Designing a minibinder for an NADPH-dependent FMN reductase from Lactobacillales

Target sequence: MKTVVISGSNVGTKSRVAADEYIRQAKIYRPDADMELIDLAEKDMVFSDGRNYFEYPGDTAQVLKTIMAADVLVFTMPTFQASYPATVKNLFDLLPVNAFRDKVVGVINTAGSPRHYLMVETQLMPILNYNEGHCRQQVRLY

Starting binder sequence: SKKKKKDKVYSLVLQISSELLEDYISGKDSDVFPQLLKAFAKMLKPDNDEEEEEKAKEELEKIIKER

Predicted starting complex, target first:
Amino acid sequence: MKTVVISGSNVGTKSRVAADEYIRQAKIYRPDADMELIDLAEKDMVFSDGRNYFEYPGDTAQVLKTIMAADVLVFTMPTFQASYPATVKNLFDLLPVNAFRDKVVGVINTAGSPRHYLMVETQLMPILNYNEGHCRQQVRLY
Amino acid sequence: SKKKKKDKVYSLVLQISSELLEDYISGKDSDVFPQLLKAFAKMLKPDNDEEEEEKAKEELEKIIKER
């Protein structure tokens, strides 16, 4: 079982702090966990142009191949402009339509205001379900 | 319900306030965020059994309630 943790913001430190702490806690729970961190702030990702995911240059193909090979995906991300970050949307655009099939997907989202509580339900969950992630549960703490 | 029990592929979303993460970073209430993430990690398994998932969910909700 391989877990890939994706820090989904290219600005600030909170997304990376959450990703690092998730890895630390997951390894305390399962010391033998096979885990890899991808920090999108450290990657040169291109925009989608419709090619197959393995045909992109440089970091883009490497990130996508790593995601496709994972059994568990965990995204950490802030809320920007009442939505998830553009860097995360671009990652979803780059992945094939069945990218989350046979995977467990976790999302850790931070929000500065309760007014953004519908973002997950109305924006993020439809993408997760479209890519065969079958979102079952939303847990909120404000 | 029976369809949910057969589904081995799923997504879970943990949405938290920025203040909770800021408190963790600054050393205020530094234990809450790690406890939430540990509980969340227990829920994210490809071969998750329903009883284990429910226990982890209850743990998560207890942590939220006590905050």
């Amino acid at each position: 079982m391989k877990t890939v943790v994706i820090s989904g913001s290219n600005v600030g430190t909170k997304s990376r702090v959450a990703a690092d702490e998730y890895i630390r806690q997951a390894k305390i729970y399962r010391p033998d966990a096979d885990m890899e961190l991808i920090d999108l702030a450290e990657k040169d990702m291109v925009f989608s142009d419709g090619r197959n995911y393995f045909e992109y240059p440089g970091d883009t193909a490497q990130v996508l191949k790593t995601i496709m090979a994972a059994d568990v995906l965990v995204f950490t991300m802030p809320t920007f402009q009442a939505s998830y970050p553009a860097t995360v949307k671009n990652l979803f655009d780059l992945l094939p339509v069945n990218a989350f099939r046979d995977k467990v997907v976790g999302v850790i989202n931070t929000a500065g205001s309760p007014r953004h509580y519908l973002m997950v339900e109305t924006q993020l969950m439809p993408i997760l379900n479209y890519n065969e992630g079958h979102c079952r549960q939303q847990v909120r703490l404000y | 319900s029976k369809k949910k029990k057969k589904d081995k592929v799923y997504s879970l979303v943990l949405q938290i306030s920025s203040e909770l993460l800021e408190d963790y970073i600054s050393g205020k209430d530094s234990d809450v965020f790690p406890q939430l993430l540990k509980a969340f990690a227990k829920m994210l398994k490809p071969d998750n059994d329903e009883e284990e998932e429910e226990k982890a969910k209850e743990e998560l909700e207890k942590i939220i309630k006590e905050r």

All structures and binding effects here are computed predictions, and none is an experimental finding.

1. Problem: Should I expect the binder swaps Q15→L + E22→A + F40→R to boost binding? Solution: No, expect a steep decline. Binder L15 loses glutamine's side-chain hydrogen bonds to target N109 and R140, and A22 loses the salt bridge to target K14. R40 leaves target G106, V107 and I108 for Y22. A charge plausibly suits that nonpolar surface poorly, though no swap is isolated. The starting design remains the baseline.

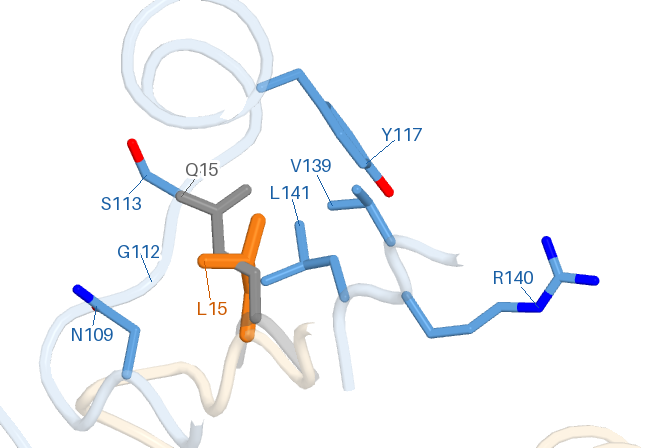
Q15→L near target N109, Y117 and R140, with the old side chain gray, the new one orange and target residues blue. In every panel, a dashed line is a polar contact in that particular model; the text follows the consensus of the predictions, so the two can differ.

2. Problem: Is the V13→T variant a gain or a loss for binding, in your view? Solution: Seemingly neither; the prediction is a wash. Threonine is shaped much like valine and keeps this binder strand position against target V107 and V120, although a backbone hydrogen bond to target Q137 goes. The swap is not kept.

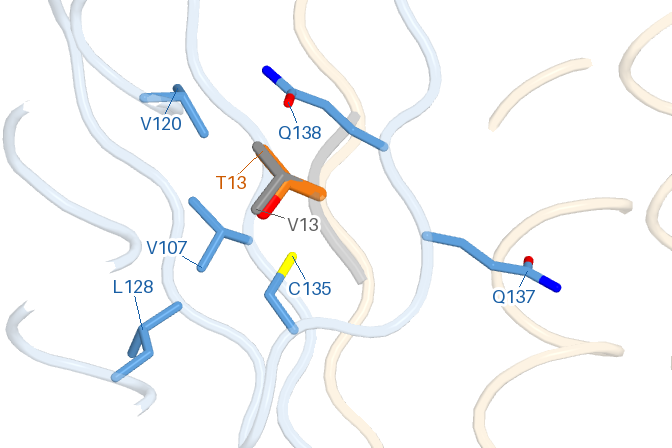
V13→T beside target V107, V120 and Q137.

3. Problem: Can you tell me whether L12→K + L37→N + K42→S improves or worsens binding? Solution: It is predicted to worsen it greatly. In the baseline, binder L12 pairs with target V105 and V107, L37 rests on target E21, Y22, Q25 and I108, and K42 meets target Y29. The variant cannot be placed reliably, so its contacts are unknown. Making both leucines polar may remove important hydrophobic packing. The baseline stays.

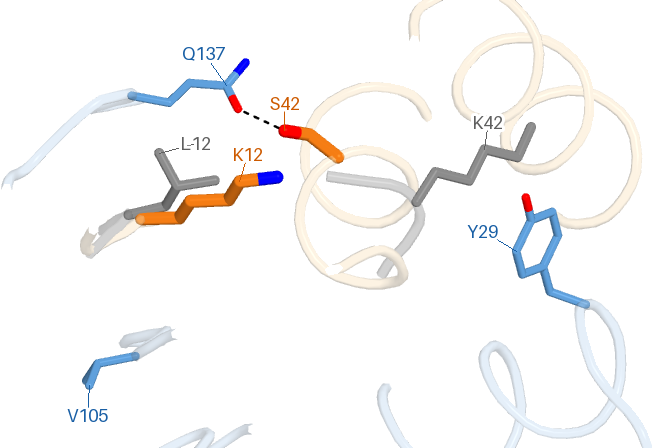
L12→K and K42→S with target Y29, V105 and Q137.

4. Problem: Would you expect Y10→W + S18→D + L44→Y to destabilise the complex? Solution: Yes, it is likely much less stable. Binder W10 keeps tyrosine's contacts, and D18 adds a salt bridge to target K14. Y44 leaves target Y22 and hydrogen-bonds to the backbone of target V105. Its larger, more polar ring may fit badly there, but the contacts do not establish a cause. All are discarded.

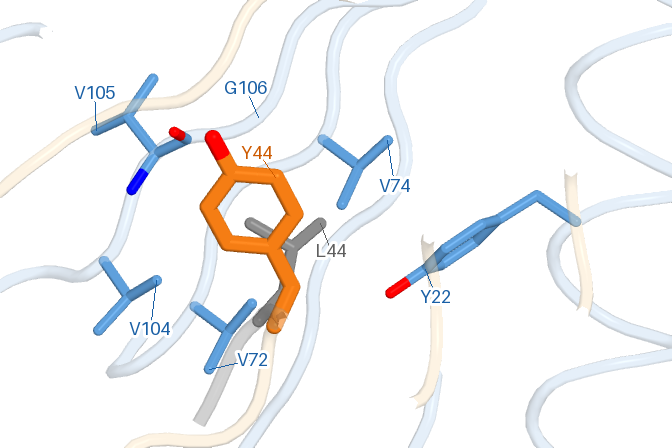
L44→Y among target Y22, V104, V105 and G106.

5. Problem: Should I expect S11→V to boost binding? Solution: No, expect essentially no change. Binder S11 hydrogen-bonds to the backbone of target G133 and H134. Valine gives up those bonds, stays against target L128 and adds packing with target V105 and M125. The hydrophobic gain may just offset the polar loss, and the baseline is unchanged.

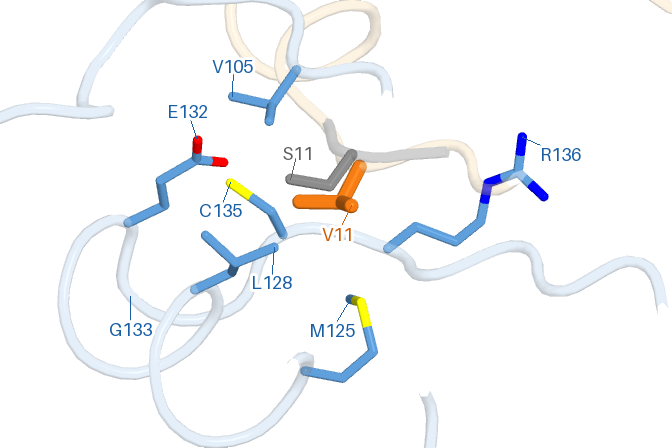
S11→V near target V105, M125, L128 and G133.

6. Problem: Would you call Y10→D + V13→Y + I16→L a gain or a loss? Solution: Predicted binding comes out about even. Binder D10 trades packing on target V104 and R136 for a salt bridge with that arginine. Y13 reaches further, to target M125 and L128, but loses its backbone pairing. L16 keeps its own pairing while leaving target T110. None is retained.

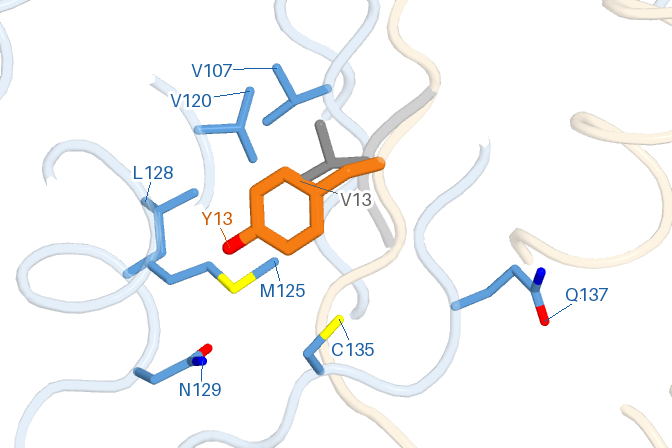
V13→Y among target V107, V120, M125 and L128.

7. Problem: Does V13→A + S18→E improve or worsen binding? Solution: Neither; it looks neutral in the model. Binder A13 no longer reaches target V107 and V120 but stays paired with target Q137 and V139. E18 adds a salt bridge to target K14. Position 13 seems tolerant of different sizes, although accompanying swaps could mask a cost. The baseline stands.

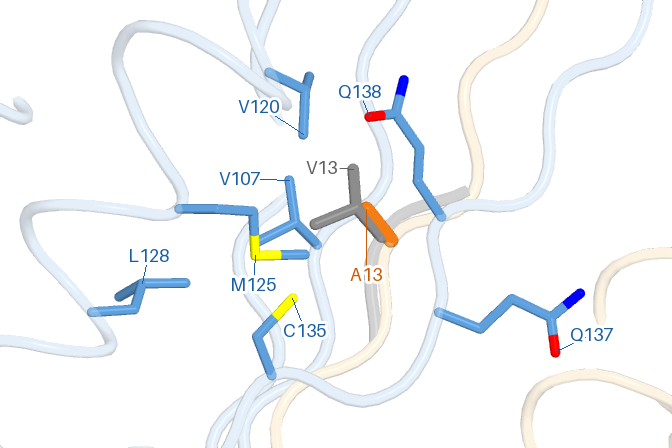
V13→A with target V107, V120 and Q138.

8. Problem: Would you expect S17→T + M43→A to destabilise the complex? Solution: No, stability likely stays the same. At the end of the binder's strand, T17 loses serine's backbone bond to target L141 and only grazes target A111 and Y142. Binder M43 hardly reached target Q137, so alanine has little contact to lose. Neither swap is adopted.

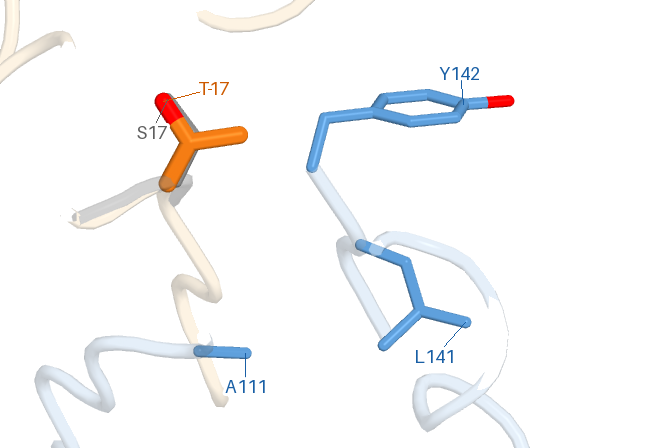
S17→T beside target A111, L141 and Y142.

9. Problem: Should I expect I16→F + K38→E + K57→E to boost binding? Solution: No, expect a decline. Binder F16 adds packing on target I108, while E38 nearly lets go of target Q25. E57 exchanges contact with target Q137 for a salt bridge to target R136. The loosened helix contacts may outweigh these additions, though the swaps cannot be separated. The baseline is kept.

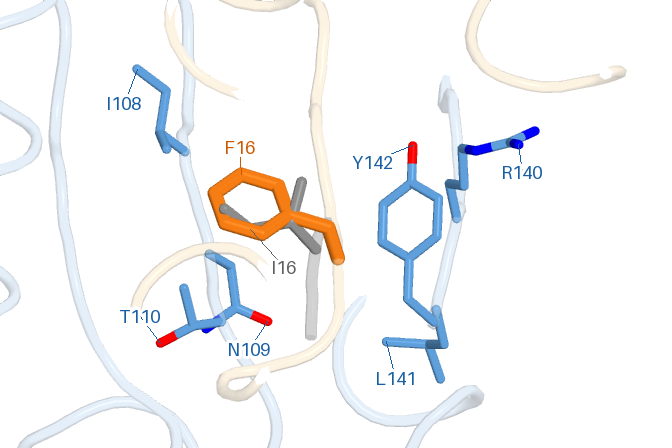
I16→F near target I108, N109 and T110.

10. Problem: Kindly tell me, is L21→V + P34→S + A41→F a gain or a loss? Solution: Seemingly neither, as modelled. Along a target helix, binder V21 adds V17 to its contact with K14, S34 hydrogen-bonds to E21 where proline simply packed, and F41 extends from Y22 and A26 to Y29. Binder L37 and L44 meanwhile lose some packing, perhaps cancelling the benefit. Nothing carries forward.

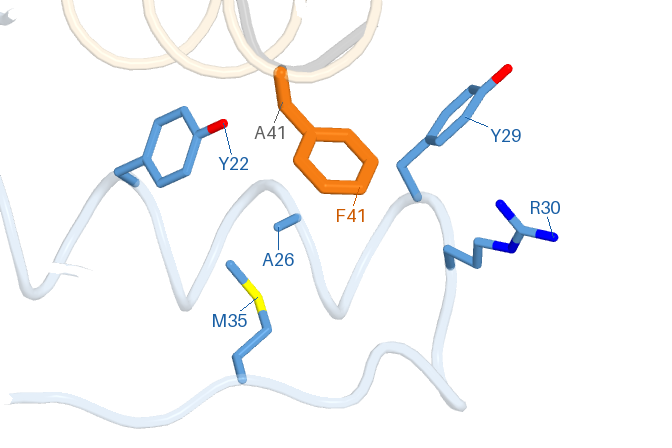
A41→F beside target Y22, A26 and Y29.

11. Problem: Can you tell me whether L14→I + Q15→L + F33→L improves or worsens binding? Solution: It is predicted to be neutral. Binder I14 shifts its packing from target V139 to I108 and R140, and L33 loses target A18. L15 again gives up side-chain hydrogen bonds, but lies against target P114, Y117 and L141. Its tolerance here suggests that the swaps at 22 and 40 mattered more in variant 1. The baseline holds.

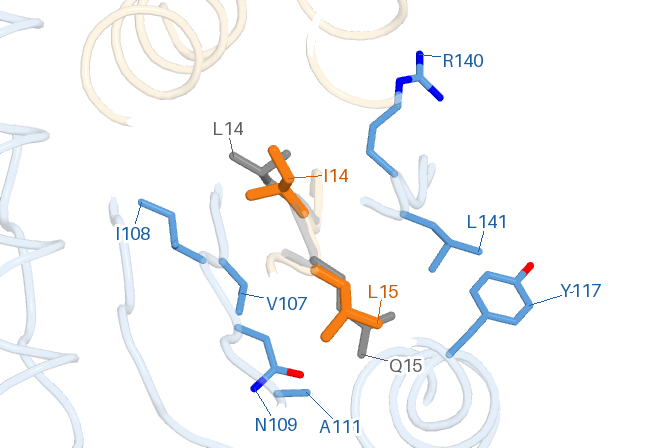
Q15→L and L14→I near target I108, N109, Y117 and R140.

12. Problem: Would you expect V9→T + S18→D to destabilise the complex? Solution: No, it is likely stabilised. Binder V9 merely packed against target D102, whereas T9 hydrogen-bonds to its backbone and touches target G133 and H134. D18 keeps serine's hold on target A111 and G112 and adds a hydrogen bond to target T110. Small polar groups seem to suit both ends of the strand, which also points suspicion in variant 4 toward its aromatic swaps. This pair forms the new baseline.

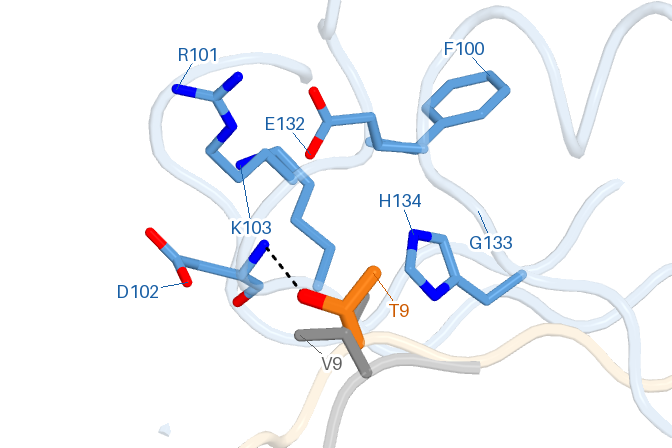
V9→T near target D102, G133 and H134.

13. Problem: Should I expect S11→V + L12→Y + K42→I to boost binding? Solution: Yes, a boost is likely. Binder V11 trades hydrogen bonds around target G133 for packing on target M125 and L128. Y12 keeps leucine's backbone pairing and adds contact with target V104, while I42 replaces lysine against target Y29. Greater nonpolar coverage may explain the gain. Since S11→V was neutral alone, the other swaps or the new context probably contribute. The whole set joins the baseline.

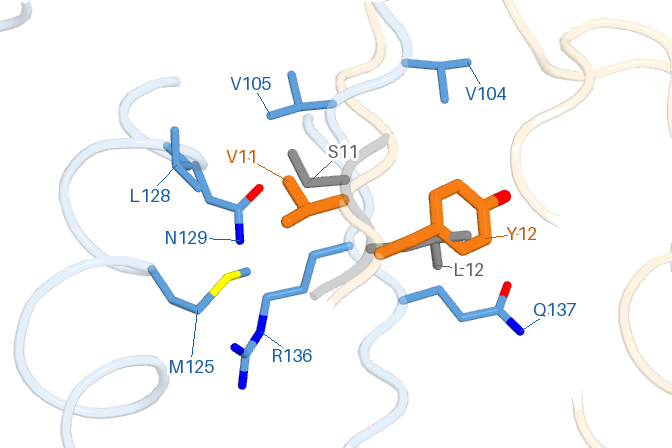
S11→V and L12→Y among target V104, M125, L128 and Q137.

14. Problem: In your view, is Y10→Q + Y24→V a gain or a loss? Solution: The model points to a loss. Binder Q10 preserves the backbone bonds to target K103 and V105. V24, however, cannot supply tyrosine's hydrogen bond to target E21 and scarcely reaches target V17. That is the more visible cost, though binder K4 and K8 also lose contacts. Both tyrosines stay.

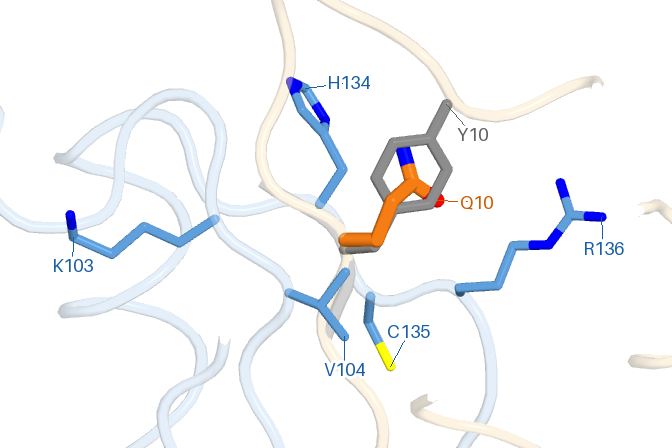
Y10→Q near target K103, V104 and R136.

15. Problem: Does T9→E + Y10→M + D18→L improve or worsen binding? Solution: It worsens predicted binding. Binder T9, which in this baseline bonds to the backbone of target F100, gives way to a negative charge near target D102 and E132. M10 loses pairing with target K103. L18 forfeits aspartate's hydrogen bond to target T110 and the salt bridge it now makes with target K14. Repulsion and lost polar bonds are both plausible causes. The baseline is unchanged.

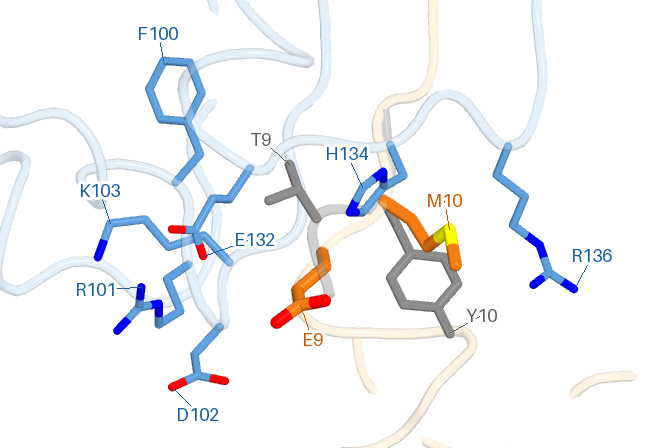
T9→E and Y10→M near target F100, D102, E132 and R136.

16. Problem: Would you expect K4→R to destabilise the complex? Solution: No, the complex is likely stabilised. In the binder's N-terminal loop, arginine keeps the positive charge and lies against target V104 just as lysine did. The swap stands alone and earns the credit, but the contacts do not show why it helps. It enters the baseline.

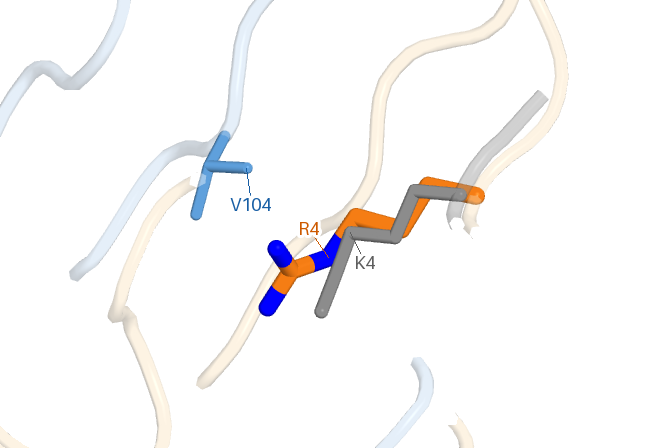
K4→R beside target V104.

17. Problem: Should I expect Q15→N + K57→I to boost binding? Solution: No, expect a decline. The shorter binder N15 still hydrogen-bonds to target N109, but loses glutamine's bonds to target R140 and Y117 and its pairing with target V139 and L141. I57 cannot keep lysine's hydrogen bond to target Q137. Either loss could matter, and neither swap is kept.

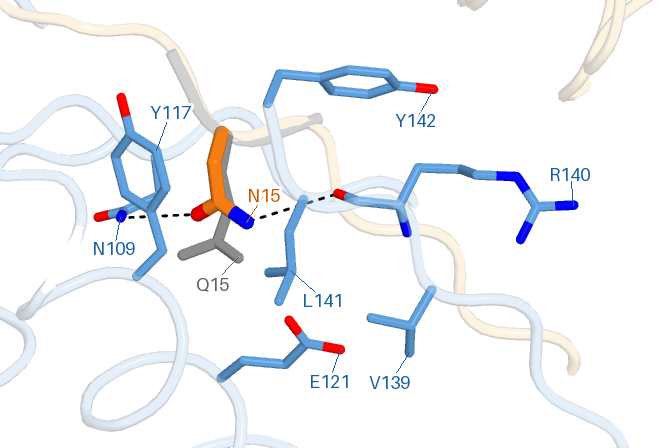
Q15→N among target N109, Y117, R140 and L141.

The best design is variant 16, which carries K4→R + V9→T + S11→V + L12→Y + S18→D + K42→I and is predicted to bind far better than the starting design.

Final binder sequence: SKKRKKDKTYVYVLQISDELLEDYISGKDSDVFPQLLKAFAIMLKPDNDEEEEEKAKEELEKIIKER

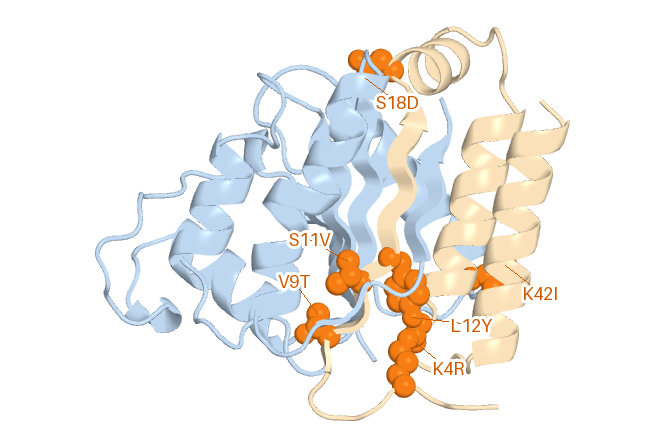
The final complex, with the target pale blue, the binder pale orange and side chains that differ from the start as orange spheres.

The predictions favor a binder strand, residues 8 to 17, paired through its backbone with target K103 to A111 on one side and H134 to L141 on the other. They favor small polar side chains at its ends: binder T9 by target F100, and binder D18 by target K14 and T110. Between them, binder V11 covers target M125 and L128, Y12 covers target V104, and Q15 supplies long-reaching hydrogen bonds, though leucine there can be tolerated. Position 13 appears permissive.

Beyond the strand, the predictions favor arginine at binder position 4, hydrophobic L37, F40, I42 and L44 over target Y22, Y29 and V104 to I108, and polar partners in binder E22, Y24 and K57 for target K14, E21 and Q137. The features to avoid come from combined swaps and are less certain: charged or polar replacements at binder 12, 37 and 40, a bulky ring at 44, an acid at 9 near target D102 and E132, and swaps that strip the polar bonds from binder 18, 22, 24 or 57.